Biochemist: The surface we are looking at on ribonuclease H from Parvibaculum lavamentivorans is a patchwork of helices and loops, with several asparagines and lysines alongside a few aromatic rings.

The target sequence is: MSGEDIVEIYTDGACSGNPGPGGWGVLMIYKDREKELCGGEQATTNNRMELMAAIQALEALKRDAHVRIHTDSNYVKDGITKWIHGWKKNGWKNAAKQPVKNAELWRRLEAAISTHQVSWHWVKGHSDHPENDRADALARQGMAPYLPSK

The starting minibinder, 63 residues long, is: QYMTFEEYKKHPKAYKIFEKFFDGYMKKEGIKLTLKEAIKNPKKLPLIYNILEMLEASPYYNP

How are its mutants judged?

Structural biologist: Structures and outcomes alike are computed, not measured, with each effect read from a prediction model's score for the interface. Every mutant is made from the best design so far, the working design, and compared with it. The starting binder has no reliably predicted position on the target.

Biochemist: What happens with binder Tyr49 to Thr and Tyr60 to Trp?

Structural biologist: The modelled interface deteriorates. One edit removes a ring from the binder's fourth helix, and the other enlarges a ring in its C-terminal tail. Neither design is placed with confidence, so contacts cannot explain the difference.

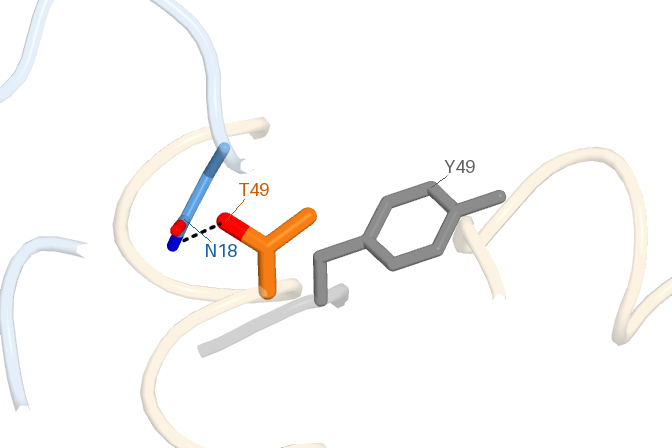
Binder Tyr49 to Thr with target Asn18, showing the old side chain in gray, the new one in orange and the target residue in blue. Each close-up shows one of several predicted models, with close polar atoms joined by dashes; only those that persist from model to model count as bonds in the text.

Biochemist: And Glu29 to Tyr, Glu53 to Trp and Tyr61 to Gln?

Structural biologist: That mutant is inferior by the score. Acids in the binder's second and fourth helices become bulky aromatics, while the tail loses a ring. The pose remains uncertain, and the starting sequence stays as the working design.

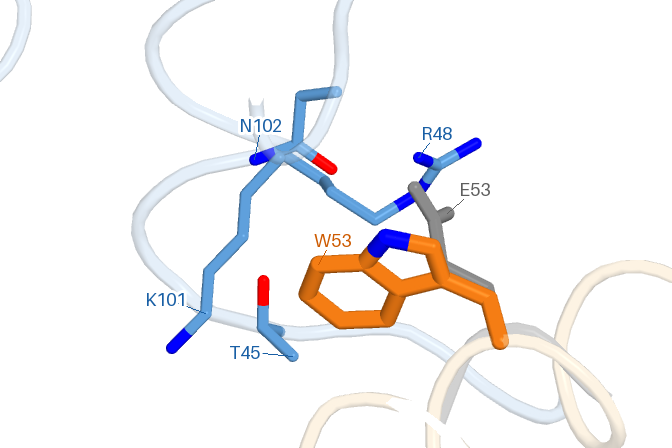
Binder Glu53 to Trp, with the old binder laid onto the new pose, and target Thr45, Arg48, Lys101 and Asn102.

Biochemist: What about Glu53 to Gln, Ser58 to Glu and Tyr61 to Gly?

Structural biologist: The modelled interface improves, and all three edits enter the working design. There is now a definite pose. Binder Gln53 hydrogen-bonds to target Asn18 and Asn47 and rests against Thr45. In the tail, Glu58 lies against target Trp83, and its backbone hydrogen-bonds to that of target Ala95, a residue that binder Gly61 only grazes. This mutant alone cannot tell us which edit matters.

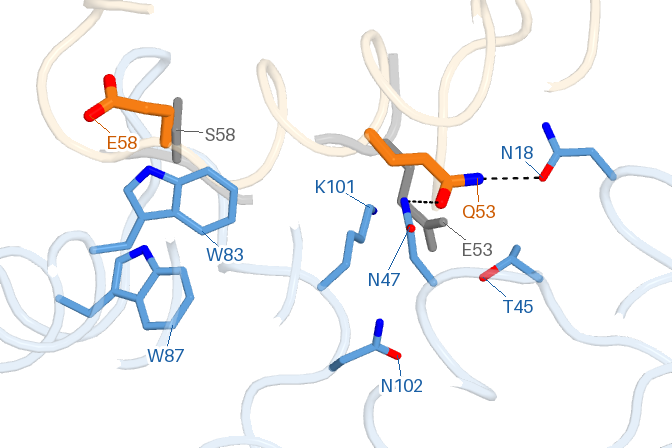
Binder Glu53 to Gln and Ser58 to Glu, with target residues including Asn18, Thr45, Asn47 and Trp83.

Biochemist: How does Glu58 to Ser fare on its own?

Structural biologist: Predicted affinity is lower, and the pose becomes uncertain again. Serine could offer the same backbone bond to target Ala95, so the difference probably lies in glutamate's longer side chain, which can reach along target Trp83. Glu58 stays.

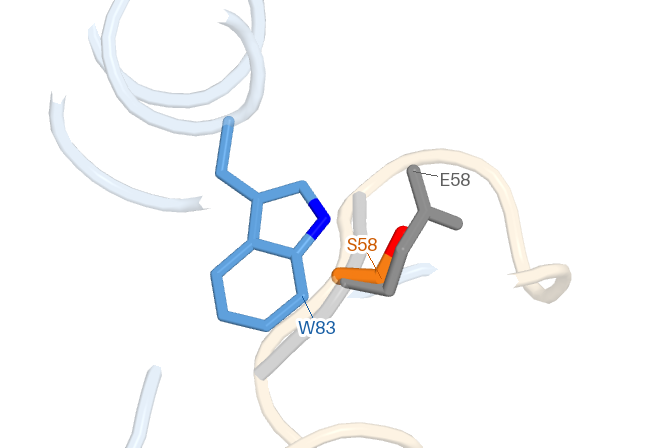
Binder Glu58 to Ser, with target Trp83.

Biochemist: Suppose we combine Ile17 to Ala, Glu56 to Lys and Glu58 to Ala.

Structural biologist: The modelled interface deteriorates sharply, leaving no dependable pose. In the working design, Ile17 has no consistent contact with the target, Glu56 makes a backbone hydrogen bond with target Asn94, and Glu58 leans on target Trp83. Shortening Glu58 is a likely contributor, though the charge reversal or poorer packing within the binder could also matter.

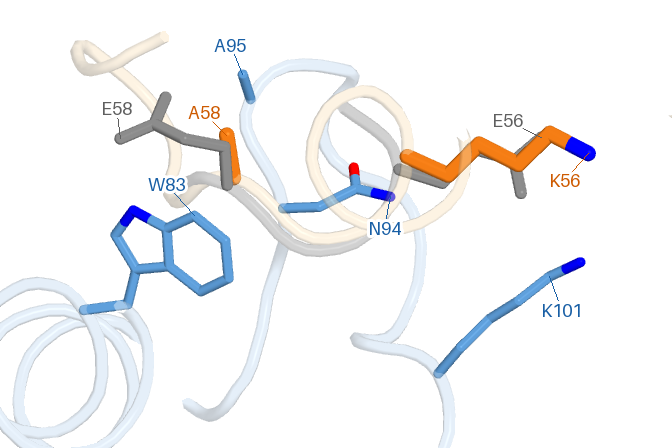
Binder Glu58 to Ala and Glu56 to Lys, with target Trp83, Asn94, Ala95 and Lys101.

Biochemist: What comes of Tyr2 to Leu, Glu29 to Leu and Pro63 to Asp?

Structural biologist: By the score, it is inferior. Binder Tyr2 had been lying against target Lys101 and hydrogen-bonding to Asn102, while Glu29 and Pro63 only brushed target Asn74 and Lys82, respectively. The mutant cannot be placed reliably, so the cause is unresolved.

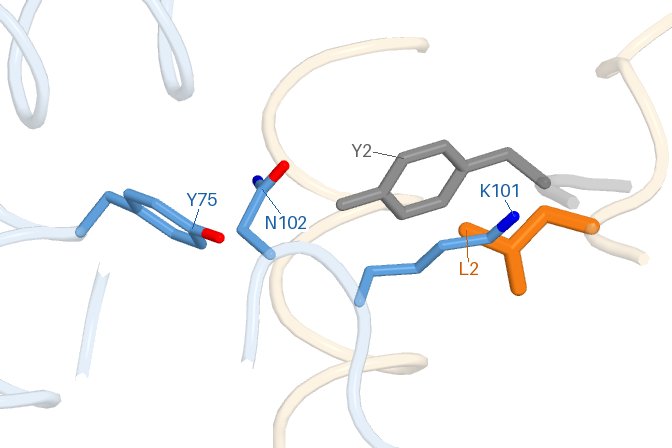
Binder Tyr2 to Leu, with target Tyr75, Lys101 and Asn102.

Biochemist: And Tyr2 to Ser, Glu29 to Ile and Tyr49 to Gln?

Structural biologist: Predicted affinity is much lower, with no trustworthy pose. Besides an acid, the binder gives up two rings, Tyr2 against target Lys101 and Tyr49 against target Asn18. Losing those flat packing surfaces may be costly, but the edits' effects cannot be separated.

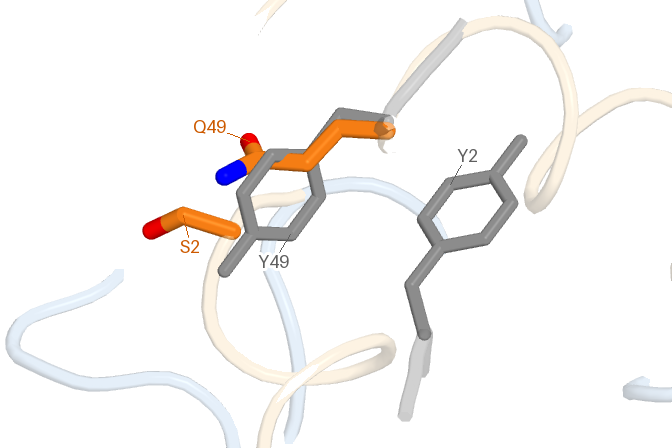
Binder Tyr2 to Ser and Tyr49 to Gln, with the old binder laid onto the new pose and no target residue close enough to draw.

Biochemist: What do Thr4 to Ser, Pro59 to Asp and Tyr60 to Gln do?

Structural biologist: They make the modelled interface deteriorate badly, and the pose is no longer defined. Binder Thr4 has no lasting target contact, but Pro59 nestles against target Trp83, Gly86 and Trp87, and Tyr60 covers that glycine and hydrogen-bonds to its backbone. A charged aspartate and a flexible glutamine plausibly suit this largely nonpolar patch less well than the rings do.

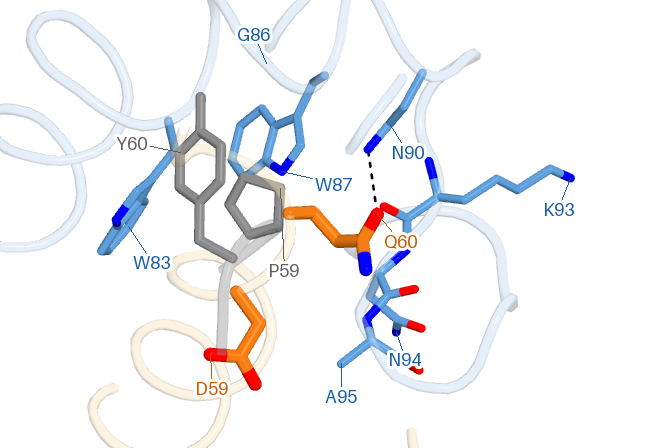
Binder Tyr60 to Gln and Pro59 to Asp, with target residues including Trp83, Gly86 and Trp87.

Biochemist: What about just Tyr60 to Phe?

Structural biologist: It is far inferior by the score. Phenylalanine keeps the ring but lacks the hydroxyl that bonds to the backbone of target Gly86, and the binder's placement becomes doubtful. I infer that the hydroxyl helps seat the tail.

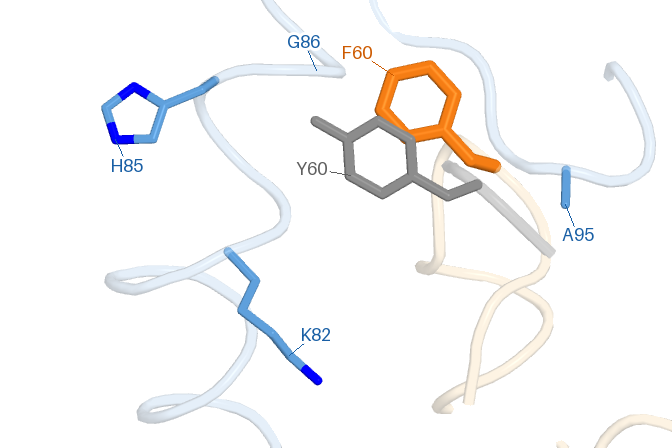
Binder Tyr60 to Phe, with target Lys82, His85, Gly86 and Ala95.

Biochemist: And Pro59 to Met?

Structural biologist: Predicted affinity is far lower. Proline's fit against target Trp83, Gly86 and Trp87 gives way to an uncertain pose. Methionine is also nonpolar, so proline's compact shape or its restraint on the backbone probably matters. The working design is unchanged.

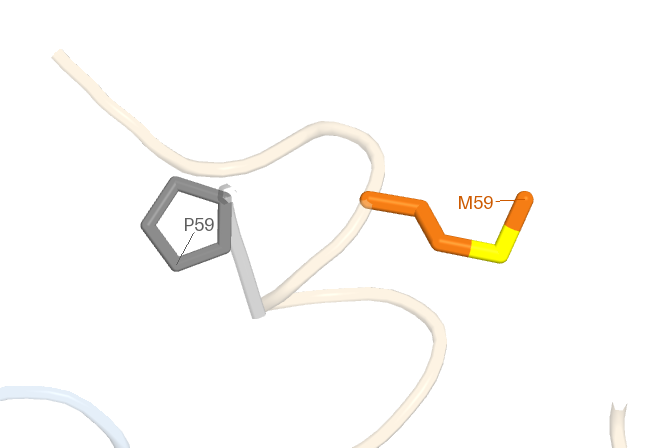
Binder Pro59 to Met, with the old binder laid onto the new pose and no target residue near enough to show.

Biochemist: How about Gln53 to Glu?

Structural biologist: This mutant is superior by the score and becomes the working design. Glutamine hydrogen-bonded to target Asn18 and Asn47. Glutamate bonds to target Thr45 and Asn47 and forms a salt bridge with Lys101, packing against all three, so its charge may be the advantage. Elsewhere, binder Tyr60 gains contact with target Trp83, and Gln1 loses a backbone bond with target Lys101. Since Glu53 is the starting residue, the earlier gain evidently came from the tail edits.

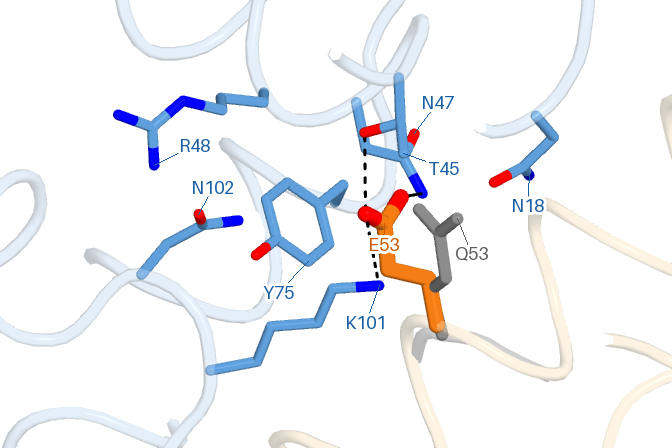
Binder Gln53 to Glu, with target residues including Asn18, Thr45, Asn47 and Lys101.

Biochemist: What is the effect of Asn50 to Leu with Glu58 to Thr?

Structural biologist: The modelled interface deteriorates greatly. Binder Asn50 had a backbone hydrogen bond with target Asn47, and Glu58 engaged target Trp83 and Ala95, but the mutant has no settled position. Leucine may be ill suited to polar neighbours, and short, branched threonine may fail to replace glutamate.

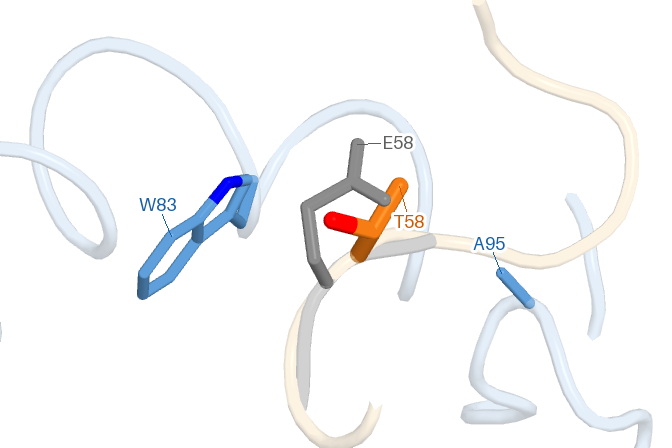
Binder Glu58 to Thr, with target Trp83 and Ala95.

Biochemist: And Asn50 to Asp with Asn62 to Pro?

Structural biologist: Predicted affinity is higher, and both edits are carried forward. Binder Asp50 keeps the backbone bond with target Asn47 and adds a hydrogen bond to Asn18, whose amide is a natural donor for a carboxylate. Binder Glu29 gains a bond to target Asn74, Glu53 gains one to target Asn18, and Pro46 settles on target Gly17, although some other contacts lapse. Position 62 has no steady target contact either way, but proline might stiffen the tail, so neither edit gets sole credit.

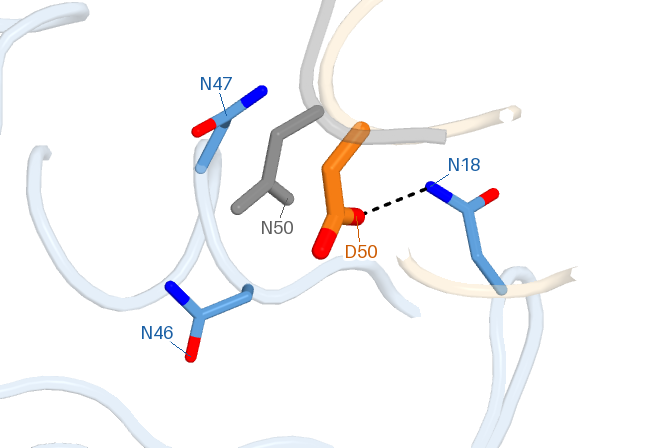
Binder Asn50 to Asp, with target Asn18, Asn46 and Asn47.

Biochemist: What happens with Lys28 to Gln and Tyr60 to Phe?

Structural biologist: The result is greatly inferior by the score. Binder position 28 only skims the target before and after, and Phe60 still covers target Gly86. Elsewhere, hydrogen bonds from Glu53 to target Asn18 and from Glu58 to target Trp83 disappear. The contacts at the edited sites explain little, though the earlier single edit makes Phe60 the stronger suspect.

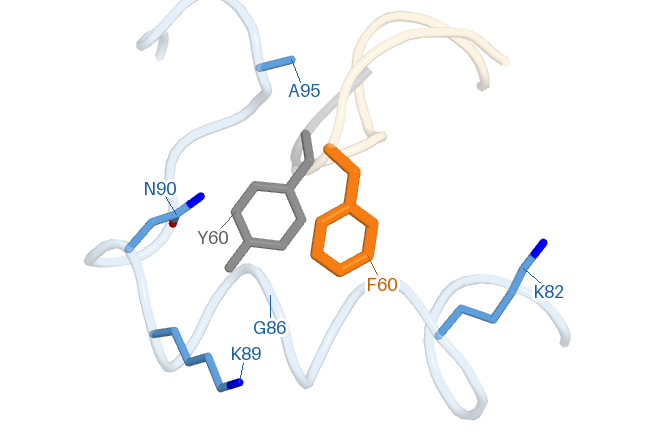
Binder Tyr60 to Phe, with target Lys82, Gly86, Lys89, Asn90 and Ala95.

Biochemist: How does Tyr2 to Asn compare?

Structural biologist: Predicted affinity is about the same, so the working design keeps Tyr2. The tyrosine hydrogen-bonds to target Asn94 and the backbone of Pro99, and lies against Gln98 and Lys101. Asparagine merely brushes target Asn18 and Pro19. A residue can look busy in a model yet apparently contribute little.

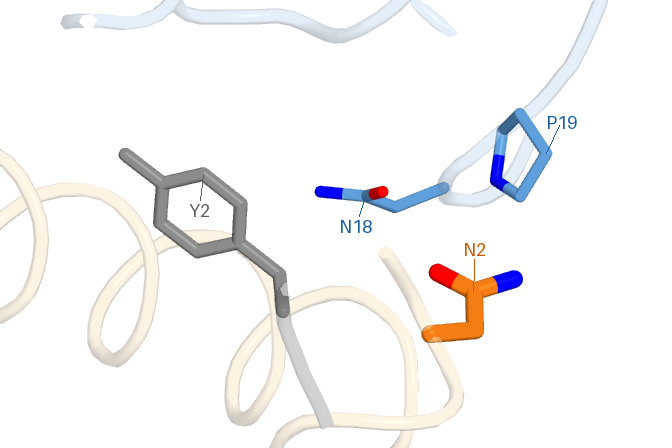
Binder Tyr2 to Asn, with the old binder laid onto the new pose, and target Asn18 and Pro19.

Biochemist: And Tyr2 to Asn together with Glu56 to Gln?

Structural biologist: The modelled interface holds roughly level, and neither edit is kept. Here binder Asn2 retains contact with target Asn94 and Gln98. Gln56 preserves the backbone bond with target Asn94 but loses the salt bridge to Lys101, which suggests that this particular bridge is dispensable.

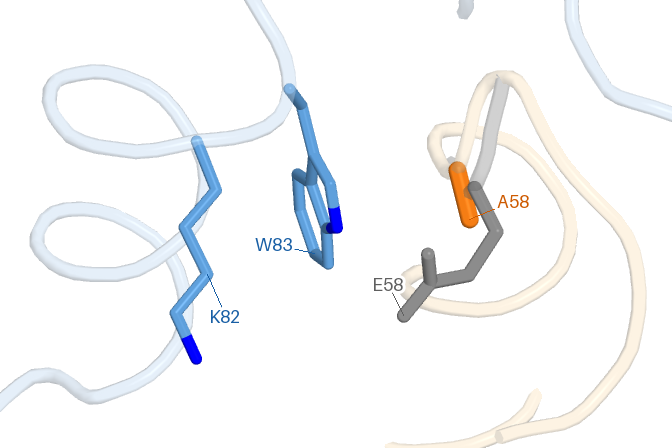
Binder Glu58 to Ala, with target Lys82 and Trp83.

Biochemist: That pair follows another mutant of the same working design, Glu29 to Gln with Glu58 to Ala. How does that one fare?

Structural biologist: Its predicted affinity is much lower. Binder Gln29 loses the hydrogen bond to target Asn74. Ala58 still touches target Trp83 and keeps the backbone bond with Ala95, but cannot hydrogen-bond to the tryptophan as glutamate does. Either loss could matter, and the second fits the result with serine. By contrast, Tyr2 to Asn with Glu56 to Gln removes an acid at no clear cost, so where an acid sits seems more important than overall charge.

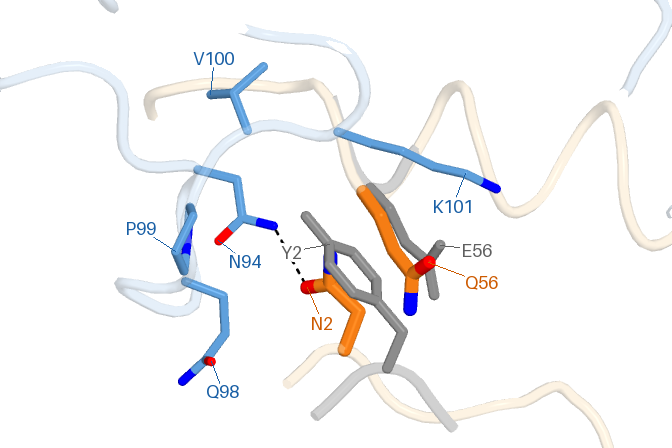
Binder Tyr2 to Asn and Glu56 to Gln, with target Asn94, Gln98, Pro99, Val100 and Lys101.

Biochemist: What about Asp50 to Lys and Gly61 to Asp?

Structural biologist: The modelled interface deteriorates steeply. Binder Lys50 trades the bond to target Asn18 for one to Asn46, presses against Asn47 and forms a salt bridge with the target's own Glu50. Binder Pro46 leaves target Gly17, and Asp61 lacks glycine's faint contact with target Ala95. The long lysine may displace the helix, or the tail may need glycine's flexibility. Either way, a new salt bridge does not guarantee a gain.

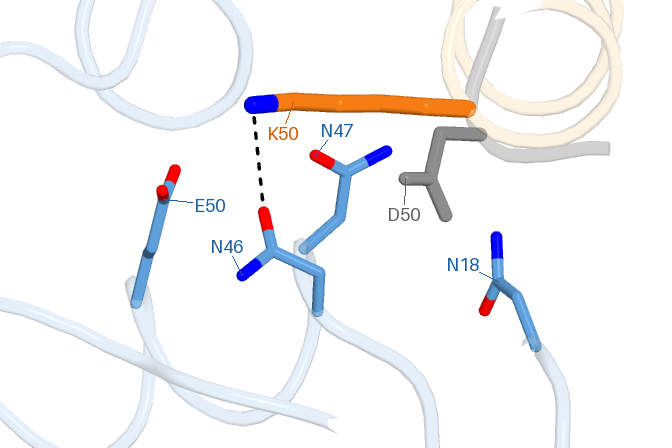
Binder Asp50 to Lys, with target Asn18, Asn46, Asn47 and Glu50.

Biochemist: Which design is best overall?

Structural biologist: The one carrying Asn50 to Asp, Ser58 to Glu, Tyr61 to Gly and Asn62 to Pro. It is far superior to the start by the score, and its interface is predicted with confidence.

Its sequence is: QYMTFEEYKKHPKAYKIFEKFFDGYMKKEGIKLTLKEAIKNPKKLPLIYDILEMLEAEPYGPP

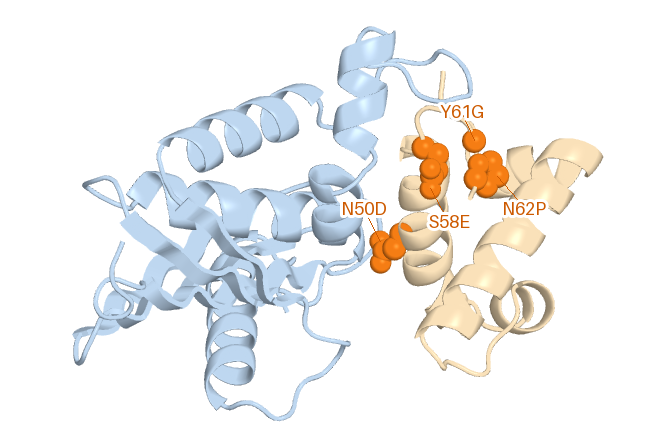
The whole final complex, with the target in pale blue, the binder in pale orange and the side chains that differ from the start as orange spheres.

Biochemist: So what does this target want from a binder?

Structural biologist: The predictions favor covering two patches. Around target Trp83, Gly86 and Trp87, they favor a binder tail with a long hydrogen-bond acceptor at Glu58, a compact, rigid ring at Pro59 and a hydroxyl-bearing aromatic at Tyr60, each supported by a single edit. Around target Asn18, Thr45 and Asn47, they favor acids on the binder's fourth helix: Glu53 and, less certainly, Asp50. Binder Tyr25, Glu29, Pro46, Tyr49, Met54 and Ala57 add contacts whose individual worth is untested, while Tyr2 and Glu56 tolerate the amide replacements tried.

The predictions argue against shortening Glu58, replacing Pro59, removing the hydroxyl of Tyr60 or neutralizing Glu53. Leucine and lysine at binder position 50 also look best avoided, though that evidence comes only from combined edits.